The target is an IS110 family transposase from Rhodococcus, possibly a single domain of it.

Target sequence: MVENVWVGIDIGRHAHHAAAVDDSGAVLWSRRIRNDQAEIERLLERVADVESVVWAIDMTAPESSLLRGVLHSHHQQVRYVPGRAVHSMTGAFAGEGKTDARDAVVIAQTARLRSDLARVSIPDDVAIALEGL

Starting binder sequence: GKKYILTYERFRDYDGDIISSLTLFQITENGYLKVVESGEVKTNEDFLKLLKKIRIKYGFSKEKIEEFIYLVYKKNQ

Backbone model:
Amino acid sequence: MVENVWVGIDIGRHAHHAAAVDDSGAVLWSRRIRNDQAEIERLLERVADVESVVWAIDMTAPESSLLRGVLHSHHQQVRYVPGRAVHSMTGAFAGEGKTDARDAVVIAQTARLRSDLARVSIPDDVAIALEGL
Amino acid sequence: GKKYILTYERFRDYDGDIISSLTLFQITENGYLKVVESGEVKTNEDFLKLLKKIRIKYGFSKEKIEEFIYLVYKKNQ
């Protein structure tokens, strides 16, 4: 059982890339997921046995709404990693490979190494159910 | 007809700025959510314009959209 895991998520409109690192900074896994609830819940299952998980995202734009909502509903801690922090860390952790996968790792490493990242506040959202034609 | 959830969110970004957004989820046959519309809303005018576009595109009840607007205004007081 791993005690601490940071999951960095590179946000996309239709898909995200998630990468998990442990206390030593070793990459535990890396995965592309669709932007849908079933895929996000499977991501939660991958860390279900971890004692402490911190999720880190690189944007709070509407593309991350579903992810943030699902993580909130499962009582998860989420941090925001600003683009300038990702850029300054890229040289230290960037390597060869797909850009999305590398960005997710950089986001996770940034969250692991920095204690000053802002929490993504749980929004006071308004929701209604609708039926369309 | 298809079933949806319309949401309004406010949250604070890194610089302390409040970000407001609208997201429309379709509820799939499995009961899961899929994002079908999203947008940042900076002004009340942007909010109402985006809602009107969504209402027309998806054929939502005008009364339900007005209820949603009321709830957002109440929350923002």
């Amino acid at each position: 059982m791993v005690e601490n895991v940071w999951v960095g998520i590179d946000i996309g409109r239709h898909a995200h890339h998630a990468a998990a690192v442990d206390d030593s900074g070793a990459v535990l896994w890396s995965r592309r997921i669709r932007n849908d609830q079933a895929e996000i819940e499977r991501l939660l299952e991958r860390v279900a046995d971890v004692e402490s998980v911190v999720w880190a995202i690189d944007m709070t734009a509407p593309e991350s709404s579903l992810l943030r909502g699902v993580l909130h509903s499962h009582h998860q801690q989420v941090r925001y990693v600003p683009g300038r922090a990702v850029h300054s860390m890229t040289g230290a952790f960037a390597g060869e490979g797909k850009t999305d996968a590398r960005d997710a790792v950089v986001i996770a490493q940034t969250a692991r190494l920095r204690s000053d990242l802002a929490r993504v506040s749980i929004p006071d959202d308004v929701a209604i159910a609708l039926e369309g034609l | 007809g298809k079933k949806y959830i319309l949401t309004y969110e406010r949250f604070r970004d890194y610089d302390g700025d409040i970000i407001s957004s609208l997201t429309l989820f379709q509820i799939t046959e499995n009961g899961y959510l899929k994002v079908v519309e999203s947008g940042e809303v900076k002004t009340n005018e942007d909010f109402l314009k985006l809602l009107k576009k969504i209402r027309i595109k998806y054929g939502f009840s005008k009364e339900k959209i007005e209820e949603f607007i009321y709830l957002v205004y109440k929350k923002n007081q």

All structures and outcomes here are computed predictions, and none has been measured.

What do L6Q, F11Y and L33E do to a starting binder whose position on the target is uncertain? The rank stays about the same. This variant cannot be placed reliably either, so there are no contacts to interpret, and the parent sequence stands.

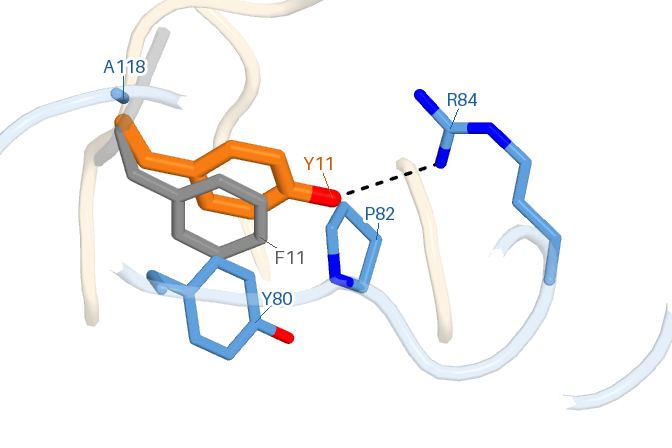
F11Y near target Tyr80, Pro82, Arg84 and Ala118, with the old binder laid onto the new pose (old side chain gray, new orange, target blue). Only one of the repeated predictions is pictured each time, with dashes for its possible hydrogen bonds; a bond that most other predictions lack is treated as absent in the text.

Does V35T, in the third strand of that same unplaced binder, make a difference? The predicted effect is strongly positive, and this becomes the parent sequence. Binder Thr35 rests against target Asn35 and hydrogen-bonds to it, including backbone to backbone. Threonine keeps valine's strand-friendly branching and adds a hydroxyl, which probably suits this polar neighbor.

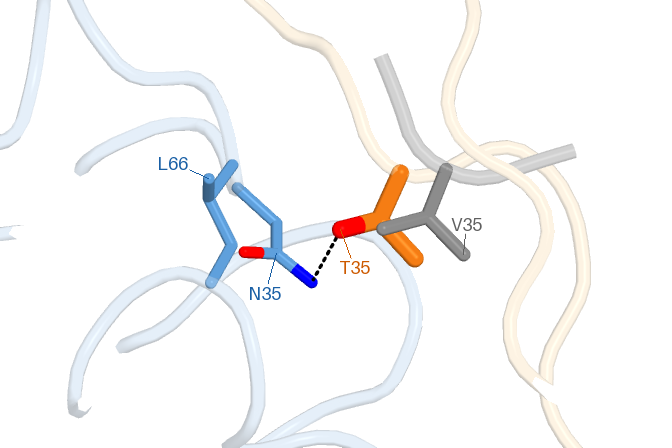
V35T beside target Asn35 and Leu66.

In the first strand, binder Glu9 hydrogen-bonds to target Ser65, forms a salt bridge with Arg68 and touches Pro123. How does E9L fare? It ranks lower. Leucine keeps only the proline contact, and hydrogen bonds from binder Arg10 and Thr35 also disappear. The site appears to need glutamate's polar end.

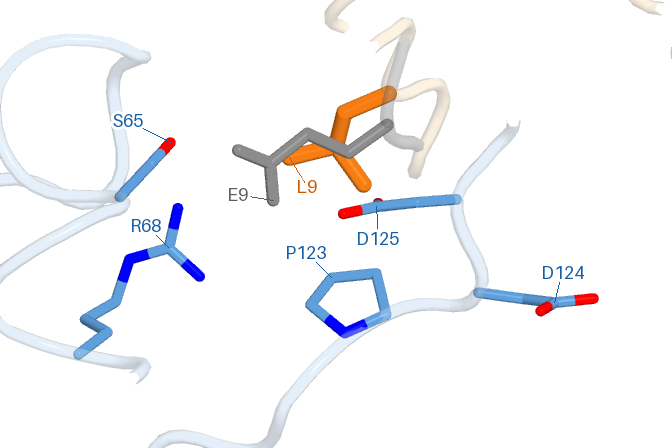
E9L among target Ser65, Arg68 and Pro123.

What happens with Y4A, Y32P and L33K together? Binder Tyr4 contacts target Leu130, Gly132 and Leu133, Tyr32 lies against Gln37 and Ala38, and Leu33 hydrogen-bonds to Gln37 while touching Leu66. The predicted effect is strongly negative, and the binder loses its defined placement. Proline may disrupt the strand, but the loss of either other side chain could also matter.

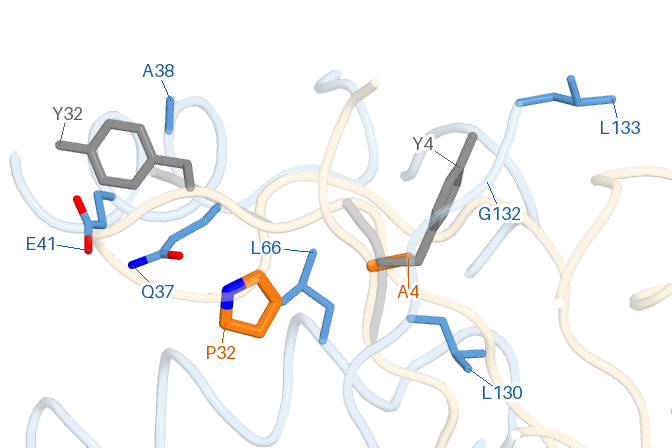
Y4A and Y32P laid onto the earlier pose, near target Gln37, Ala38, Leu130 and Gly132.

Binder Phe25 and Leu33 both touch target Leu66, while Glu9 holds Ser65 and Arg68. Where do E9N, F25L and L33D leave the design? It ranks lower, and the pose shifts. Asn9 now meets target Asp125, Leu25 meets Pro62, and Asp33 finds no stable partner. Losing the salt bridge and the hydrophobic cover on Leu66 may both contribute.

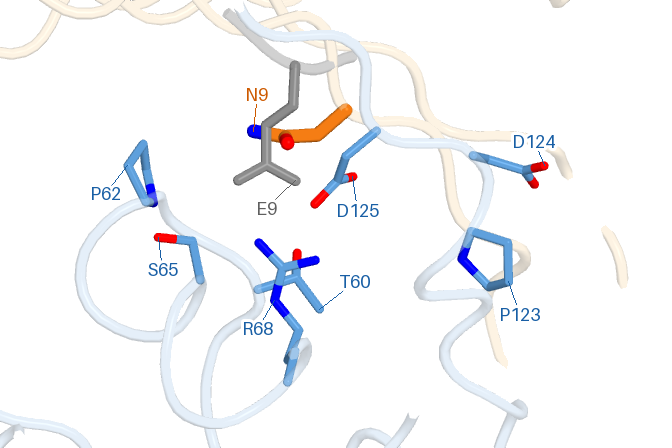
E9N near target Ser65, Arg68 and Asp125.

What of S38L, at a third-strand serine that touches only target Pro62? The variant ranks far higher and is carried forward. Binder Leu38 fits against target Arg13, Pro62 and Glu63, and its backbone hydrogen-bonds to Arg13. The larger side chain likely fills space that serine left empty, outweighing a few contacts lost elsewhere.

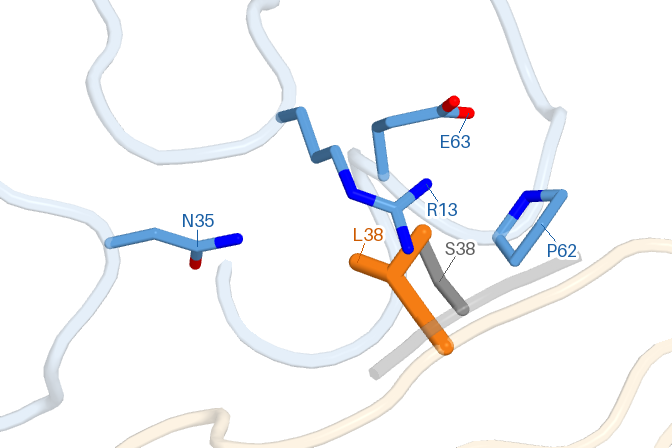
S38L among target Arg13, Pro62 and Glu63.

Binder Leu33 bonds to target Gln37 through its backbone and contacts Leu66. What does L33S do alone? Its predicted effect is strongly negative. Serine preserves the Gln37 bonds but loses Leu66, which suggests that the hydrophobic side chain matters in its own right.

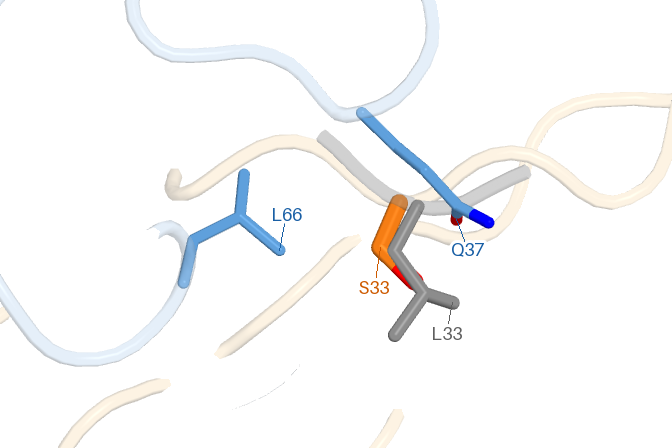
L33S beside target Gln37 and Leu66.

Next door, binder Tyr32 lies against target Gln37, Ala38 and Glu41. Does Y32K change the ranking? Hardly at all, and the parent sequence is kept. Lysine gains a salt bridge with Glu41 but gives up Ala38, and binder Arg10 loses a backbone bond, so the changes may cancel.

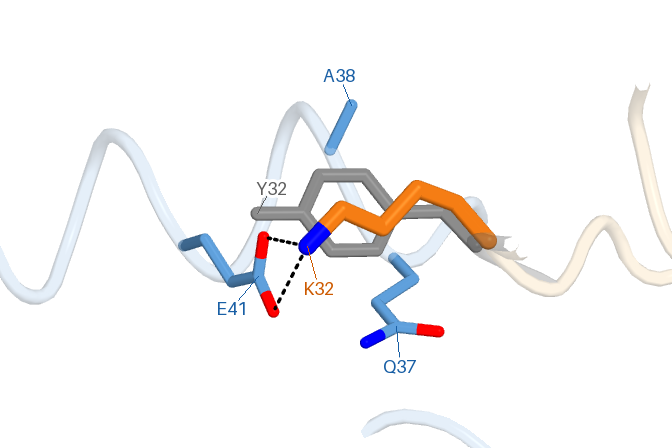
Y32K near target Gln37, Ala38 and Glu41.

In the current parent sequence, binder Thr35 only grazes target Asn35 and Leu66. How is T35I received? It ranks far lower. Isoleucine reaches Leu66, but binder Glu9, Arg10 and Leu33 each lose a hydrogen bond. Together with the earlier valine, this suggests that a purely hydrophobic branch here unsettles the wider interface.

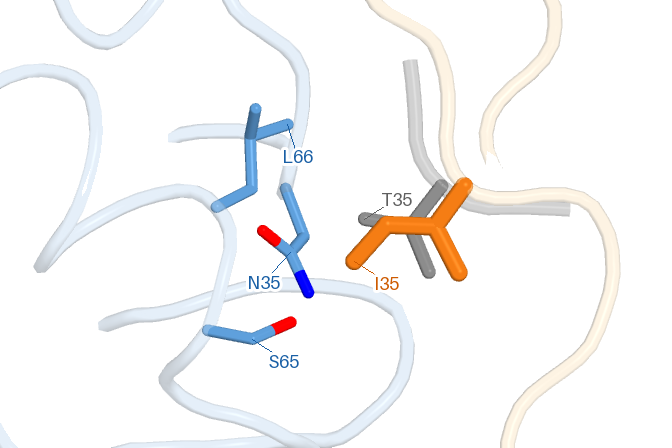
T35I near target Asn35, Ser65 and Leu66.

What about Y58W, in the first helix, where the binder's tyrosine makes a backbone bond with target Leu133? The predicted effect is neutral, and the substitution is not kept. Tryptophan loses that bond and only skims Gly132 and Leu133, so the bond seems dispensable.

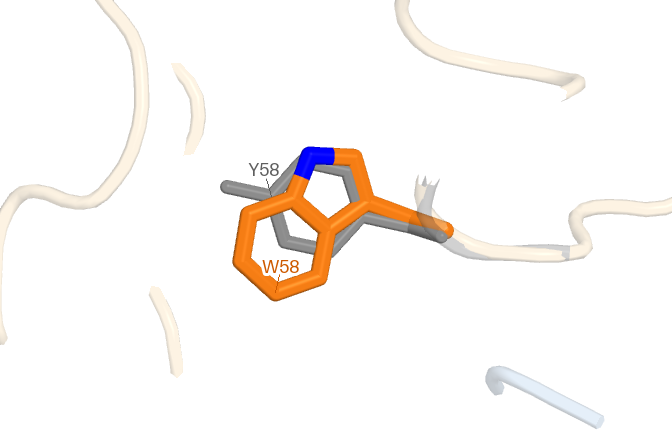
Y58W, with no target residue close enough to be drawn.

Binder Thr7 touches target Ala127, Tyr32 touches Gln37, Ala38 and Glu41, and the loop residue Phe60 covers Leu130 through Gly132. What comes of T7K, Y32K and F60L together? The variant ranks higher, and all three enter the parent sequence. Lys7 keeps Ala127 and adds a salt bridge to target Asp125, Lys32 pairs with Glu41, and Leu60 retains only Leu130. Matching the target's acidic residues is a plausible reason, although Y32K alone was neutral and no substitution can be credited individually.

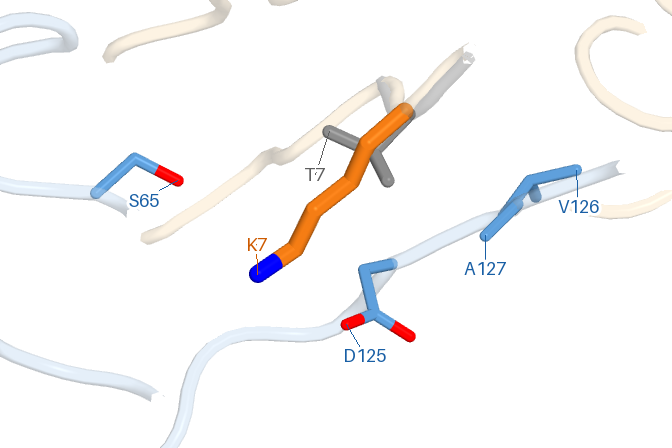
T7K beside target Asp125 and Ala127.

Do F11D, T23V and N30D move the ranking? Binder Phe11 rests on target Thr60 and Pro123, Thr23 just brushes Pro62 and Ser65, and Asn30 has no lasting contact. The variant ranks level with the parent sequence, which stays. Asp11 trades Thr60 for a salt bridge with target Arg68, perhaps an even exchange, while the other two positions remain peripheral.

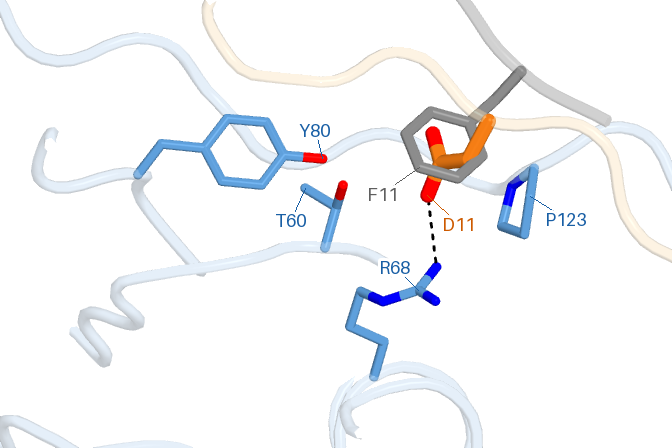
F11D near target Thr60, Arg68 and Pro123.

Binder Leu6 and Arg10 pair through their backbones with target Ile128 and Asp124, and Ile65 lightly touches Leu130. What follows from L6A, R10S and I65N? The predicted effect is strongly negative, with no reliable placement left. Backbone bonds need no particular side chain, so the cause may be a destabilized binder fold, though the contacts cannot show this.

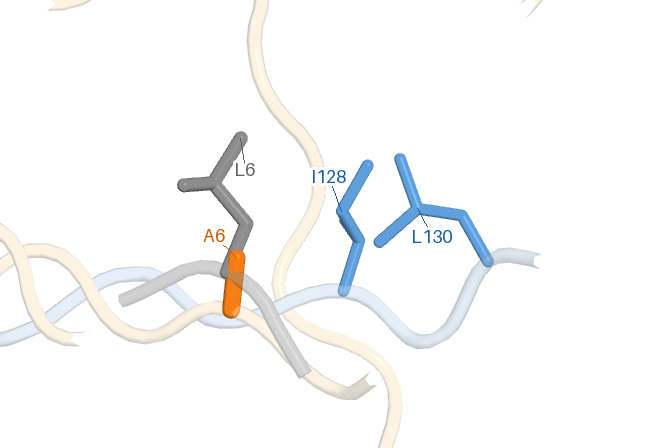
L6A laid onto the earlier pose, near target Ile128 and Leu130.

How do K2N, K32R and K64N compare? Binder Lys2 makes a backbone bond with target Gly132, Lys32 pairs with Glu41, and Lys64, in the second helix, lies across Ile128 and Leu130. The variant ranks lower. Asn2 and Arg32 preserve their contacts, but Asn64 no longer reaches Ile128, making it the likeliest cause, though an unproven one.

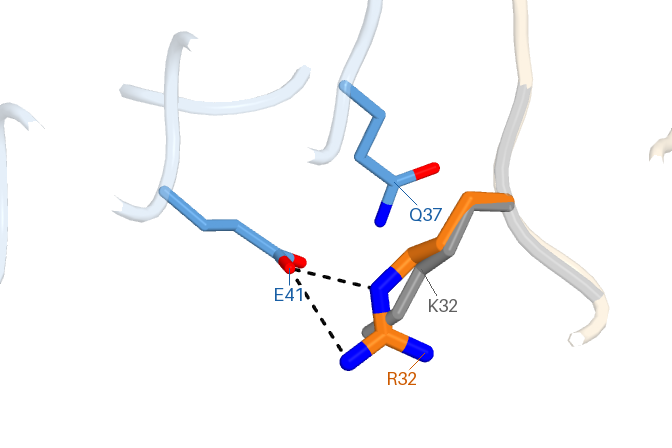
K32R beside target Gln37 and Glu41.

Binder Glu9 still holds target Ser65 and Arg68, despite the like charge of Asp125 nearby. Tyr58 bonds to Leu133, and Ser61 grazes Glu131. What do E9Y, Y58F and S61T bring? The result ranks far lower. Tyr9 hydrogen-bonds to the backbone of target Met59 and touches Arg68, Pro123 and Asp125, while Phe58 and Thr61 make only glancing contact. As with the other replacements of Glu9, the missing salt bridge and Ser65 bond are plausible causes.

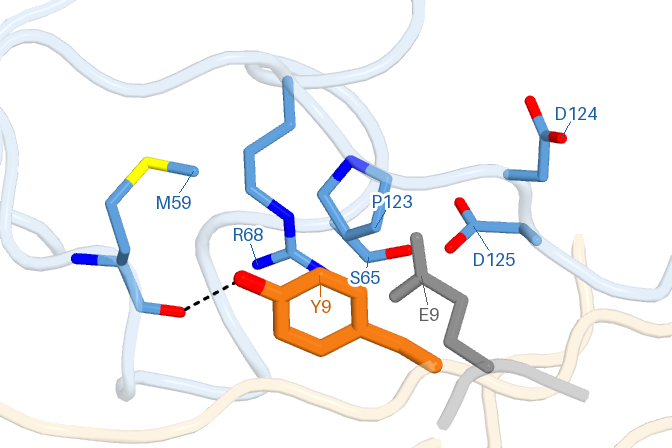
E9Y among target Met59, Ser65, Arg68 and Asp125.

What if L6Y, R10E and T35K alter the binder residues whose backbones pair with target Ile128, Asp124 and Asn35? The predicted effect is strongly negative, and the binder's position becomes uncertain. Added bulk, a reversed charge near acidic target residues and the loss of threonine could each be responsible.

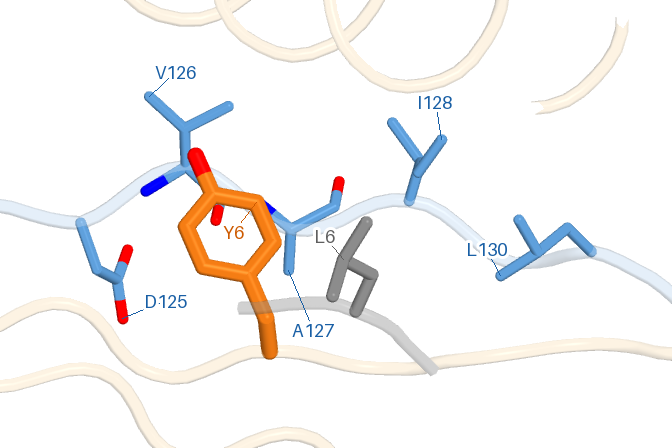
L6Y laid onto the earlier pose, near target Val126, Ile128 and Leu130.

Binder Lys64 spans target Ile128 and Leu130, so how does K64F rank? It comes out lower. Phenylalanine keeps Leu130 but loses Ile128, as asparagine did, and binder Tyr58 loses its backbone bond. Lysine's long, flexible chain probably fits across the two residues better than a rigid ring.

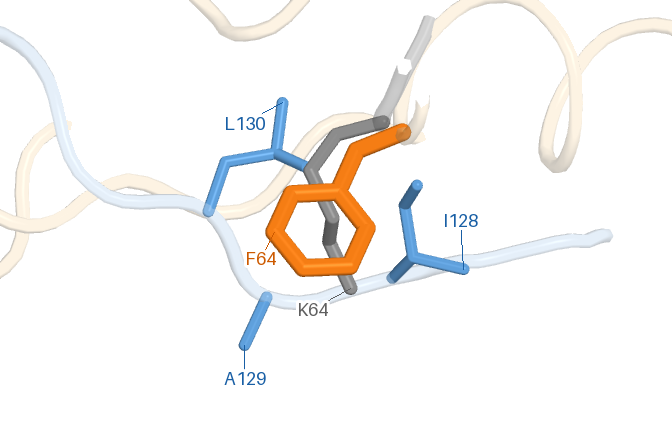
K64F near target Ile128, Ala129 and Leu130.

The best design carries V35T, S38L, T7K, Y32K and F60L. It ranks far higher than the start, and its interface is predicted with confidence.

Final binder sequence: GKKYILKYERFRDYDGDIISSLTLFQITENGKLKTVELGEVKTNEDFLKLLKKIRIKYGLSKEKIEEFIYLVYKKNQ

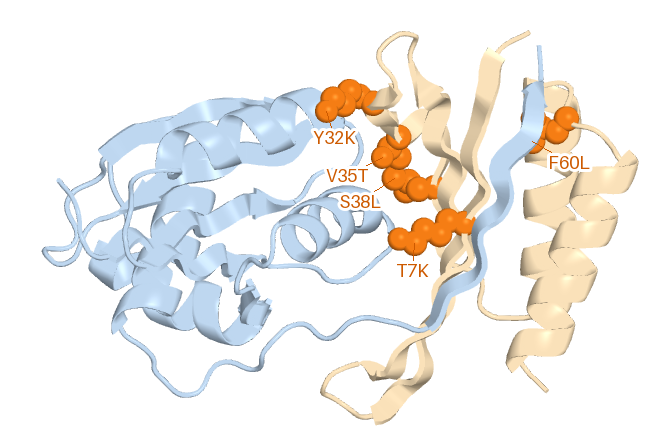
The final complex, with the target pale blue, the binder pale orange and side chains that differ from the start as orange spheres.

The predictions favor a binder whose first strand pairs, through the backbones of positions 2, 4, 6, 8 and 10, with the target stretch from Gly132 to Asp124. Along that strand they favor glutamate at 9 for target Ser65 and Arg68. The second helix covers target Val126, Ile128 and Leu130, with a long, flexible lysine preferred at 64. On the third strand, the predictions favor leucine at 33 against target Leu66, a small polar threonine at 35 beside Asn35, and leucine at 38 against Arg13, Pro62 and Glu63. Lysines at 7 and 32 complement target Asp125 and Glu41, although their benefit appears only in combination with F60L.

The substitutions to avoid are those that remove the acid at 9, make 33 small or polar, put a hydrophobic branch at 35, or place a short or aromatic side chain at 64. Proline at 32 and changes at 4, 6 and 10 also warrant caution, though they were tested only alongside others.